Q: The target is a sulfatase-modifying factor enzyme domain-containing protein from Vibrio.

Target sequence: MEHDKAWNRLSYNSAIKVCSDLDMHLVSNSEWQALVDSKVMVNNQWPLQMPYWGDGQMGLFTNGKVSPLKGNTLLNVVCVGK

Starting antibody Fv: VH: QVQLVQSGAEVKKPGSSVKVSCKASGGSLRDFAISWVRQAPGQGLEWMGWIITYLDLTNYAQKFQGRVIITADESSNTAYMELNSLKSEDTAVYYCAKDGPYDRNNDGYGISGDLDIWGQGTMVTVSS VL: DIVLTQTPLSLPVSLGDQASISCRSSQSVDDPLGLSYLHWYLQKPGQSPKLLIYKVSNRYSGVPDRFSGSGSGTDFTLKISRVEAEDLGVYFCSQSQLMDSITFGAGTKLELK

Here is the predicted structure of the unmutated complex.
Amino acid sequence: MEHDKAWNRLSYNSAIKVCSDLDMHLVSNSEWQALVDSKVMVNNQWPLQMPYWGDGQMGLFTNGKVSPLKGNTLLNVVCVGK
Amino acid sequence: QVQLVQSGAEVKKPGSSVKVSCKASGGSLRDFAISWVRQAPGQGLEWMGWIITYLDLTNYAQKFQGRVIITADESSNTAYMELNSLKSEDTAVYYCAKDGPYDRNNDGYGISGDLDIWGQGTMVTVSS
Amino acid sequence: DIVLTQTPLSLPVSLGDQASISCRSSQSVDDPLGLSYLHWYLQKPGQSPKLLIYKVSNRYSGVPDRFSGSGSGTDFTLKISRVEAEDLGVYFCSQSQLMDSITFGAGTKLELK
Repeated sequence: MEHDKAWNRLSYNSAIKVCSDLDMHLVSNSEWQALVDSKVMVNNQWPLQMPYWGDGQMGLFTNGKVSPLKGNTLLNVVCVGK
Repeated sequence: QVQLVQSGAEVKKPGSSVKVSCKASGGSLRDFAISWVRQAPGQGLEWMGWIITYLDLTNYAQKFQGRVIITADESSNTAYMELNSLKSEDTAVYYCAKDGPYDRNNDGYGISGDLDIWGQGTMVTVSS
Repeated sequence: DIVLTQTPLSLPVSLGDQASISCRSSQSVDDPLGLSYLHWYLQKPGQSPKLLIYKVSNRYSGVPDRFSGSGSGTDFTLKISRVEAEDLGVYFCSQSQLMDSITFGAGTKLELK
């Protein structure tokens, strides 16, 4: 789907705010699995050194793992839209 | 508050390996990342890699990829750096350092990349 | 990798002088939120480096206010308003904009004339 620029080093609450300011949202678990399986991240040179924040305060790992994380962890962020 | 104490100096032959320990006190390794930085005699600083124990995640500088292994043992609150296939140019002081401080813009931990607490250093000498 | 070029490499001073050290990066060290991941360390002889200033201008705890940092993008400066004997040593800039490729400048030795 449509996505916007990436941030890094954001807490969960900051990640929610930057995406909502763009009228967008964090990646869902199912969207993340599709991105990992499709290799879109590598092909578009998304930063892969850190997990991404996902819906429900989930860490979205580059190997496809999804795990709840403490909200003050500083992760990568990409916002997705309708 | 957080203190990092490293293992003692080592003398190694070329081709061998070294494993340097870095024991943290005053804070848990789950709450901050550890970077390893080395300094050859009379030279500058060279970042080798970091570990984020909470995320079970490591990252290595390209120069050391394949030769360096950074690990942590939470039960002893100790991080380790192992460098393999040693050469004379690996003679250096090896430091562990805590990522931080926690910054006023984001009240979290991770990799901000400023290194606020350093171990005392471990001299590794590689000579034939 | 982002290369950091420090100038000068040696800076002889008298106590009480103002000192100014430059760090130039080969590419921007700013993030999309406008933060610059450029830091300064002081290493005294026989000691570990000590964090002096982080993210351009934030003085680390216990660092005297005679130290100040400024800059953005690719050009950064550390200033000491009045050099004291305890300030002598080697100053390093460092960038962490690329968190998987942290780099340091070659250092600037602040020493007595």

A: Every structure and outcome here is computed, with binding judged from predicted interfaces rather than measured.

Q: Numbering each chain sequentially, with H: for heavy, L: for light and no prefix for the target, what does H:Tyr54Ile do in CDR-H2?

A: It ranks worse than the starting design. The tyrosine lies against Leu69 and Lys70 and hydrogen-bonds to the Lys70 backbone, whereas isoleucine makes no lasting contact. New packing of H:Leu55 on Pro51 and H:Tyr102 on Leu74 apparently cannot replace the ring and its hydroxyl. The starting design remains the template, the best so far, on which the next variant is built.

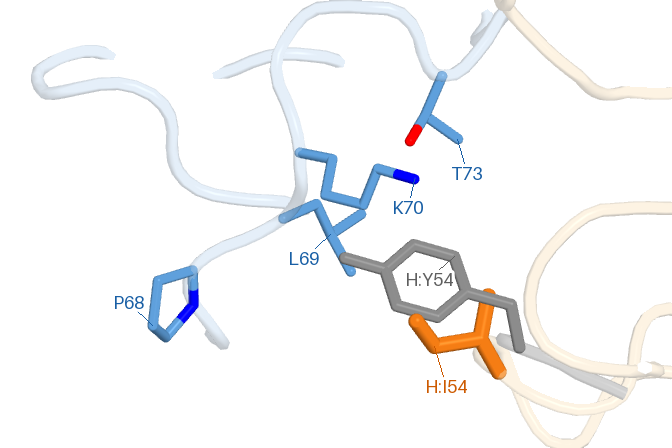
H:Tyr54Ile is shown with the old side chain gray, the new one orange, and target Pro68, Leu69, Lys70 and Thr73 blue. These views use one predicted model apiece and draw its polar contacts as dashes; the text goes by what most predictions agree on, which may be fewer bonds.

Q: What about L:Tyr37Trp in CDR-L1?

A: It ranks about level with the template. Both aromatic side chains rest against Arg9, so the larger ring seems to do the same job. Tyrosine stays.

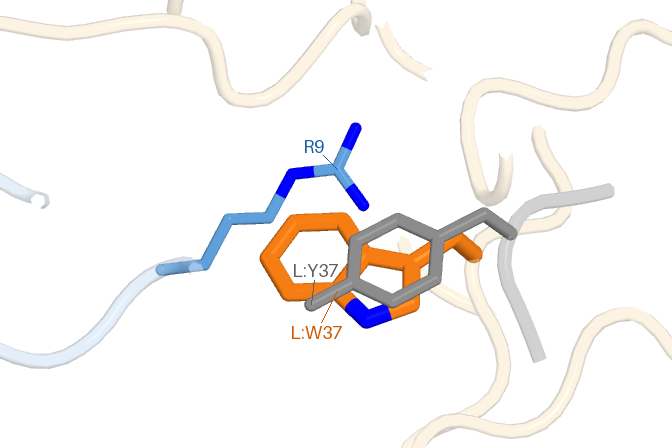
L:Tyr37Trp is shown with target Arg9.

Q: How does H:Tyr54Arg fare?

A: This is a far poorer predicted binder. Arginine keeps none of the tyrosine's contacts, and the losses spread: H:Leu55 leaves Thr73, and H:Tyr109 in CDR-H3 loses its backbone hydrogen bonds with Asn72 and Leu74. A flexible, positive side chain is plausibly a poor neighbour for Lys70.

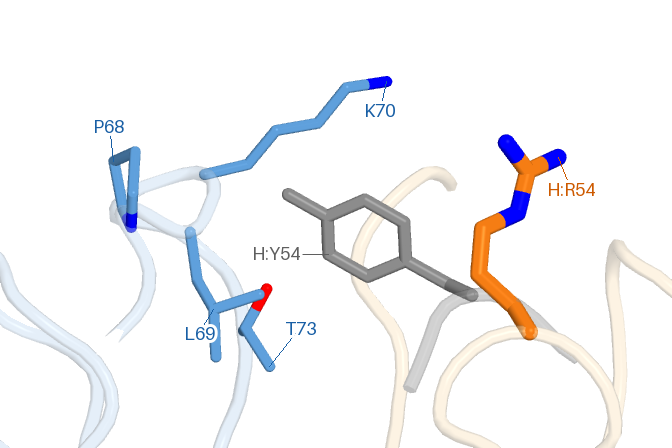
H:Tyr54Arg is shown with target Pro68, Leu69, Lys70 and Thr73.

Q: And H:Asn106Asp + H:Ile111Thr, both in CDR-H3?

A: The pair ranks worse. H:Asn106 only grazes Ser11, and aspartate has no stable partner. H:Thr111 keeps the backbone hydrogen bond to Arg9. The added charge or reduced hydrophobic bulk might matter, but these small contact changes do not explain the drop.

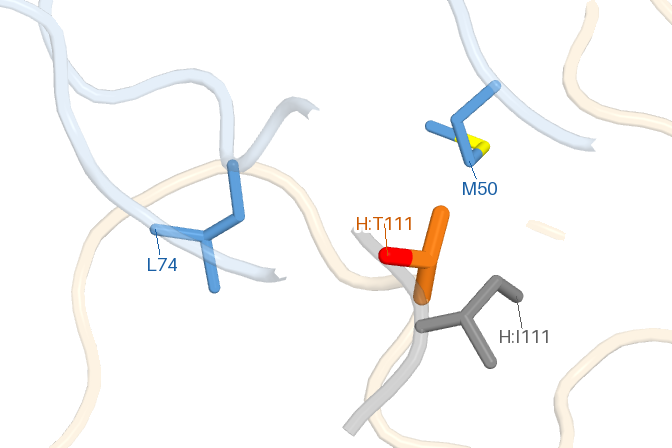
H:Ile111Thr is shown with target Mer50 and Leu74.

Q: What comes of H:Tyr54Lys + H:Leu55Met in CDR-H2?

A: The result is a poorer predicted binder. Methionine keeps the leucine's contacts with Phe61, Leu69 and Thr73 and adds Met50, Pro51 and Leu75. Lysine, however, gives up the tyrosine's packing and hydrogen bond and brings a like charge close to Lys70. That probably outweighs the broader packing, though methionine's own effect is not isolated.

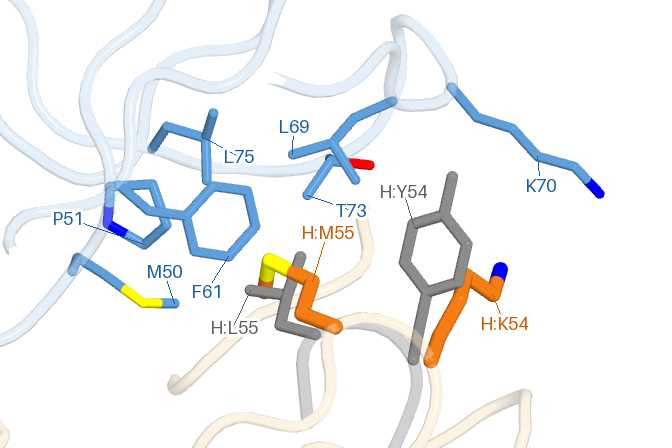
H:Tyr54Lys + H:Leu55Met is shown with target Met50, Pro51, Phe61, Leu69, Lys70, Thr73 and Leu75.

Q: What about H:Tyr54Glu + L:Met99Phe, the latter in CDR-L3?

A: It ranks far worse. Despite its opposite charge, glutamate hardly reaches Lys70, and the positive H:Arg30 now sits near that lysine. L:Phe99 keeps the methionine's contacts with Arg9, Gln49 and Met50 but trades Asn8 for Asn76, while H:Tyr109 gains Thr73. Either mutation could be responsible, although every replacement of H:Tyr54 so far loses its packing and ranks lower.

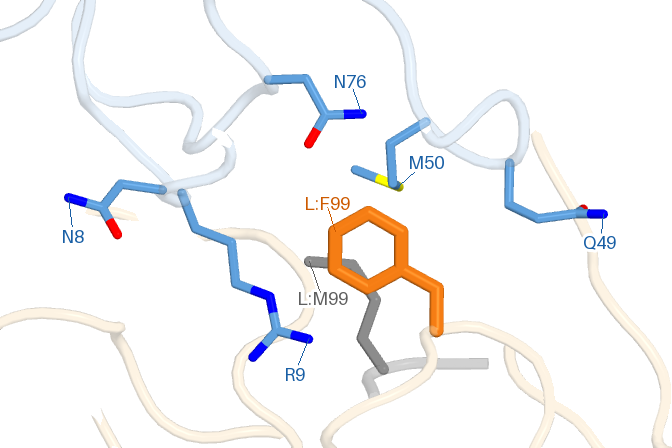
L:Met99Phe is shown with target Asn8, Arg9, Gln49, Met50 and Asn76.

Q: What does H:Leu55Val do alone?

A: It makes a far poorer predicted binder. Leucine reaches Phe61, Leu69 and Thr73, but with valine the complex cannot be modelled reliably. The shorter, beta-branched side chain may fail to reach this largely hydrophobic patch.

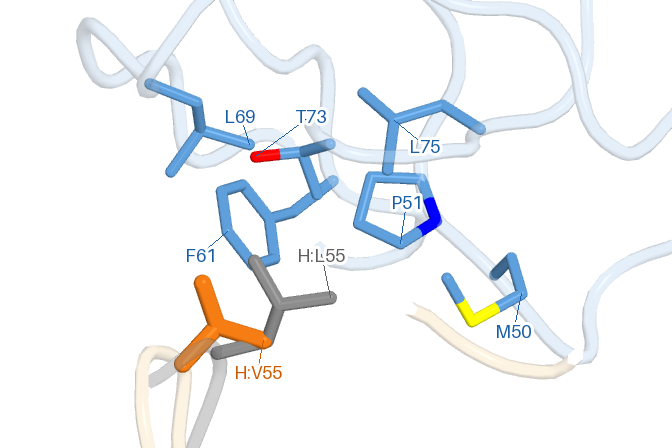
H:Leu55Val is shown with target Met50, Pro51, Phe61, Leu69, Thr73 and Leu75.

Q: And H:Asp99Asn + H:Asp114Gly in CDR-H3?

A: This variant ranks far worse, and its placement on the target is uncertain. Neither aspartate consistently touches the target, so contacts offer no explanation. Lying near the two ends of the loop, one or both may help hold its shape.

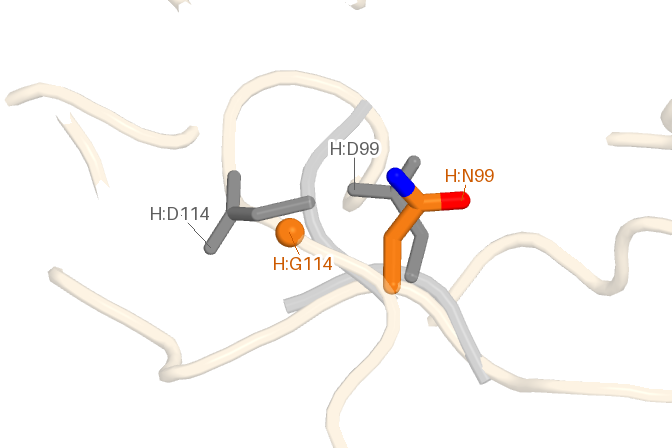
H:Asp99Asn + H:Asp114Gly is laid onto the template's pose, with no target residue close enough to draw.

Q: How does H:Tyr109Pro fare in the same loop?

A: It ranks better and becomes the template. The tyrosine's backbone hydrogen-bonds with those of Asn72 and Leu74. Proline, which has no amide hydrogen, keeps only the Leu74 bond but also packs against Thr73. Elsewhere, H:Tyr102 gains contact with Leu74 and L:Asp100 leaves Gln49. The aromatic ring is evidently dispensable here, and proline may steady the loop in a useful shape.

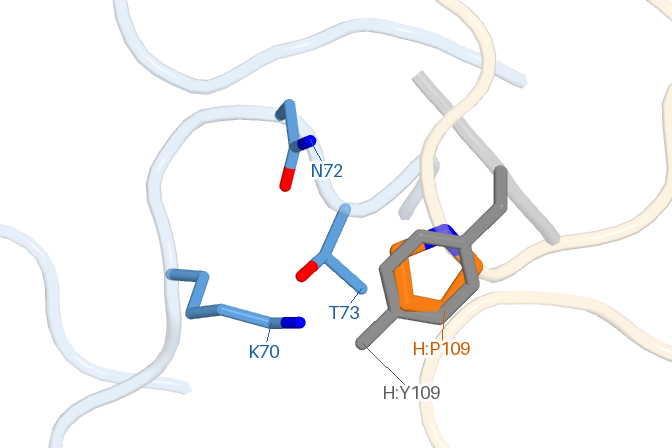
H:Tyr109Pro is shown with target Lys70, Asn72 and Thr73.

Q: What about H:Gly108Lys, next to that proline?

A: It ranks far worse than the new template. Glycine just brushes Asn72, and the lysine variant has no dependable binding arrangement. Lysine might strain the backbone ahead of proline, or bring unwelcome positive charge toward Lys70.

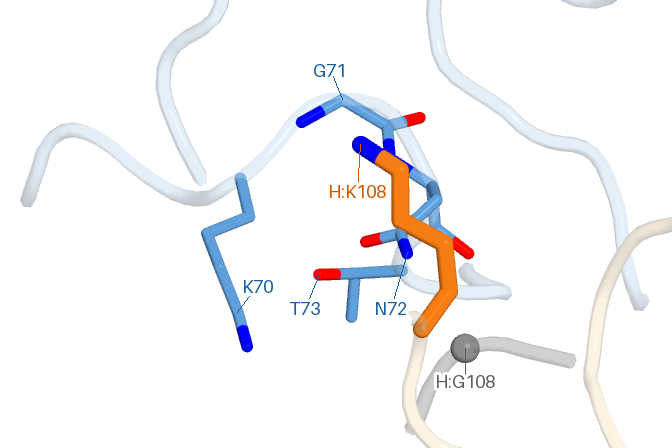
H:Gly108Lys is laid onto the template's pose, with target Lys70, Gly71, Asn72 and Thr73.

Q: What happens with H:Asn106Ser + H:Pro109Ser?

A: Together they give a poorer predicted binder. H:Ser106 loses the asparagine's faint contacts with Ser11 and Asn72. H:Ser109 retains the backbone bond with Leu74 but no longer packs against Thr73. This suggests that nonpolar packing at H:109 adds something to the backbone bond, though the two mutations cannot be separated.

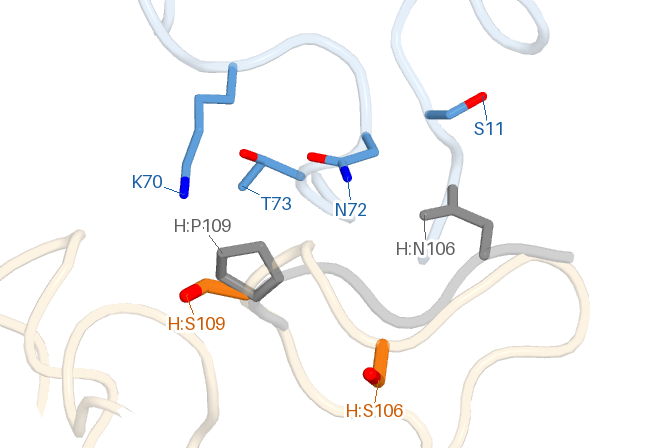
H:Asn106Ser + H:Pro109Ser is shown with target Ser11, Lys70, Asn72 and Thr73.

Q: And H:Gly110Ala + L:Ser96Pro, in CDR-H3 and CDR-L3?

A: That combination ranks far worse and yields no trustworthy model of the complex. In the template, H:Gly110 lightly touches Leu74, and the L:Ser96 backbone hydrogen-bonds to Arg9. Both mutations restrict backbone freedom, so either could distort a loop at the interface.

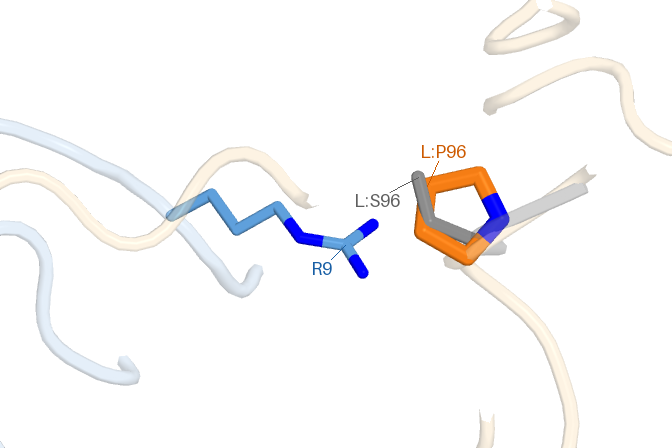
L:Ser96Pro is laid onto the template's pose, with target Arg9.

Q: How about H:Ile111Phe + L:Met99His, in those same loops?

A: It is a far poorer predicted binder. The H:Ile111 backbone hydrogen-bonds to Arg9, and L:Met99 lies against Asn8, Arg9, Gln49 and Met50. The variant's pose is too uncertain to assign new contacts, but rigid rings may fit badly where the two chains meet around Arg9.

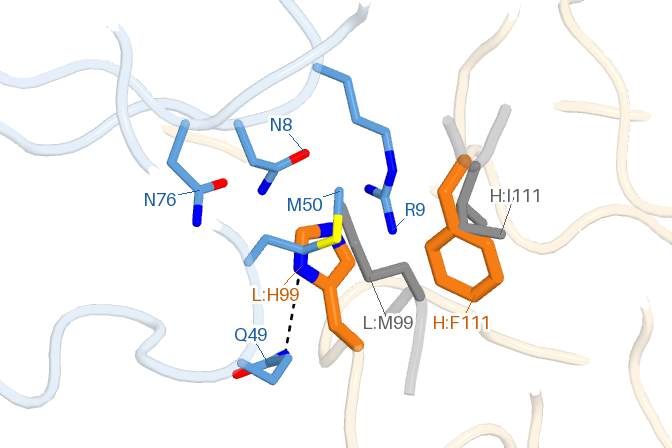
H:Ile111Phe + L:Met99His is shown with target Asn8, Arg9, Gln49, Met50 and Asn76.

Q: What does H:Pro109Met + L:Ser96Tyr give?

A: It ranks far worse, with no reliable placement on the target. The mutations replace the proline that meets Thr73 and Leu74 and the serine whose backbone holds Arg9. A bulky tyrosine could crowd the Arg9 site, so this says little about methionine alone.

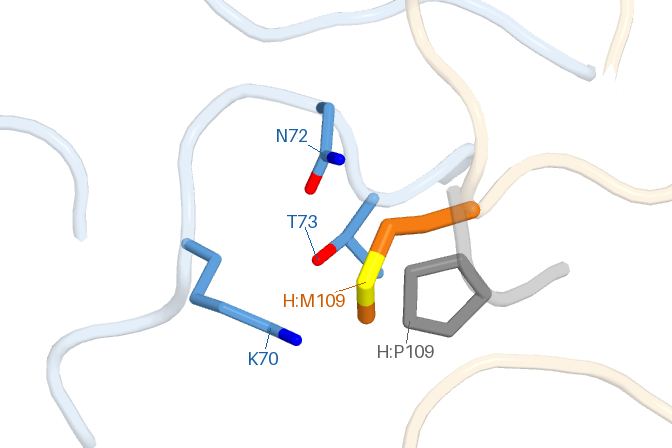
H:Pro109Met is laid onto the template's pose, with target Lys70, Asn72 and Thr73.

Q: And H:Gly108Gln + H:Pro109Ile?

A: This is a better predicted binder, and both mutations enter the template. Where glycine only skimmed Asn72, glutamine packs against Leu74. Isoleucine brings back an amide hydrogen, forms backbone bonds with both Asn72 and Leu74, and packs against Asn72 and Thr73. It seems to combine the tyrosine's backbone pairing with the proline's packing, although the gain belongs to the pair. Since H:108 accepts a side chain here, the earlier lysine result may reflect its charge or its proline neighbour.

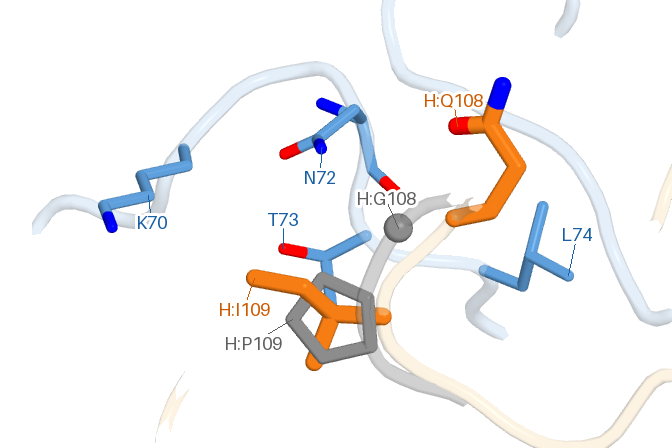
H:Gly108Gln + H:Pro109Ile is shown with target Lys70, Asn72, Thr73 and Leu74.

Q: What about H:Asp31Gly + L:Ser96Gln, in CDR-H1 and CDR-L3?

A: The variant ranks worse. In the current template, H:Asp31 forms a salt bridge with Lys70, which glycine removes. L:Gln96 preserves the backbone bond to Arg9, and H:Leu55 picks up Met50. The lost charge pair is the likelier cause, though it is not isolated.

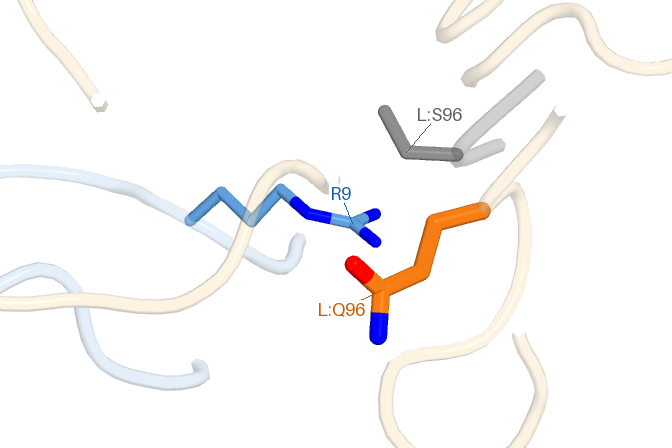
L:Ser96Gln is shown with target Arg9.

Q: How does H:Leu57Arg + H:Tyr102Arg fare, in CDR-H2 and CDR-H3?

A: It is a poorer predicted binder. H:Arg57 exchanges the leucine's packing against Met50 and Pro51 for hydrogen bonds to the backbones of Leu48 and Gln49. H:Arg102 loses both the tyrosine's hydrogen bond to the Arg9 backbone and its contact with Leu74. H:Leu55 gains Met50 and Leu75, but the new contacts apparently do not repay the losses.

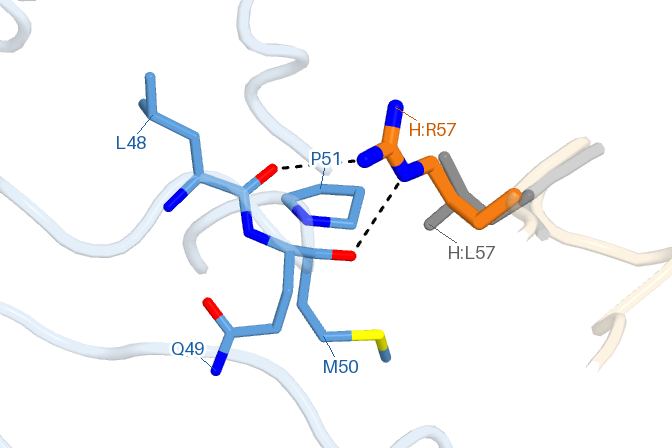
H:Leu57Arg is shown with target Leu48, Gln49, Met50 and Pro51.

Q: Which design is best overall?

A: It is the starting design with H:Gly108Gln + H:Tyr109Ile, reached by way of proline at H:109. It ranks far better than the start, and its interface is predicted with confidence.

Its sequence: VH: QVQLVQSGAEVKKPGSSVKVSCKASGGSLRDFAISWVRQAPGQGLEWMGWIITYLDLTNYAQKFQGRVIITADESSNTAYMELNSLKSEDTAVYYCAKDGPYDRNNDQIGISGDLDIWGQGTMVTVSS VL: DIVLTQTPLSLPVSLGDQASISCRSSQSVDDPLGLSYLHWYLQKPGQSPKLLIYKVSNRYSGVPDRFSGSGSGTDFTLKISRVEAEDLGVYFCSQSQLMDSITFGAGTKLELK

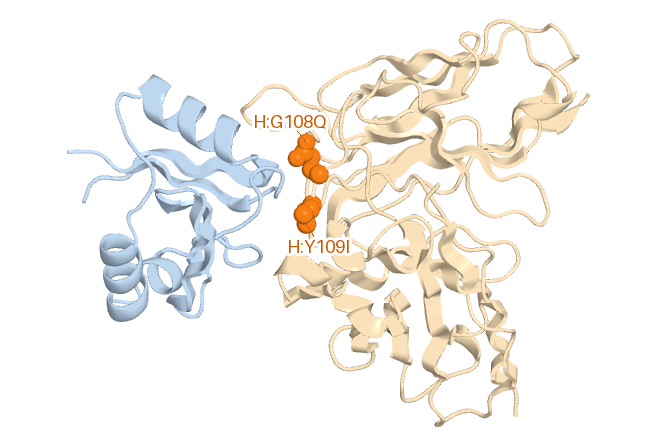
The whole final complex is shown with the target pale blue, the binder pale orange, and the side chains from H:Gly108Gln + H:Tyr109Ile as orange spheres.

Q: What does this target want from a binder?

A: The predictions favor a CDR-H3 that pairs its backbone with Asn72 and Leu74 and packs alongside them. Isoleucine at H:109 with glutamine at H:108 does this best among these variants, while the aromatic H:Tyr102 links Leu74 to the Arg9 backbone.

Around Lys70, they favor tyrosine at H:54 for packing and a hydrogen bond, and an acidic H:Asp31 for the salt bridge. Aliphatic H:Ile52, H:Leu55 and H:Leu57 cover the mostly nonpolar surface of Met50, Pro51, Leu69 and Thr73. Arg9 is held by the backbones of H:Ile111, L:Ser96 and L:Gln97, flanked by flexible L:Met99 and an aromatic ring at L:37, either tyrosine or tryptophan. Nearby, L:Leu33 covers Trp7.

The predictions disfavor replacing H:Tyr54, shortening H:Leu55 to valine, and placing lysine at H:108 ahead of proline. With less certainty, because the mutations come in pairs, they also argue against removing the aspartates at H:31, H:99 and H:114, putting arginines at H:57 and H:102, or introducing rings at H:111, L:96 and L:99 around Arg9.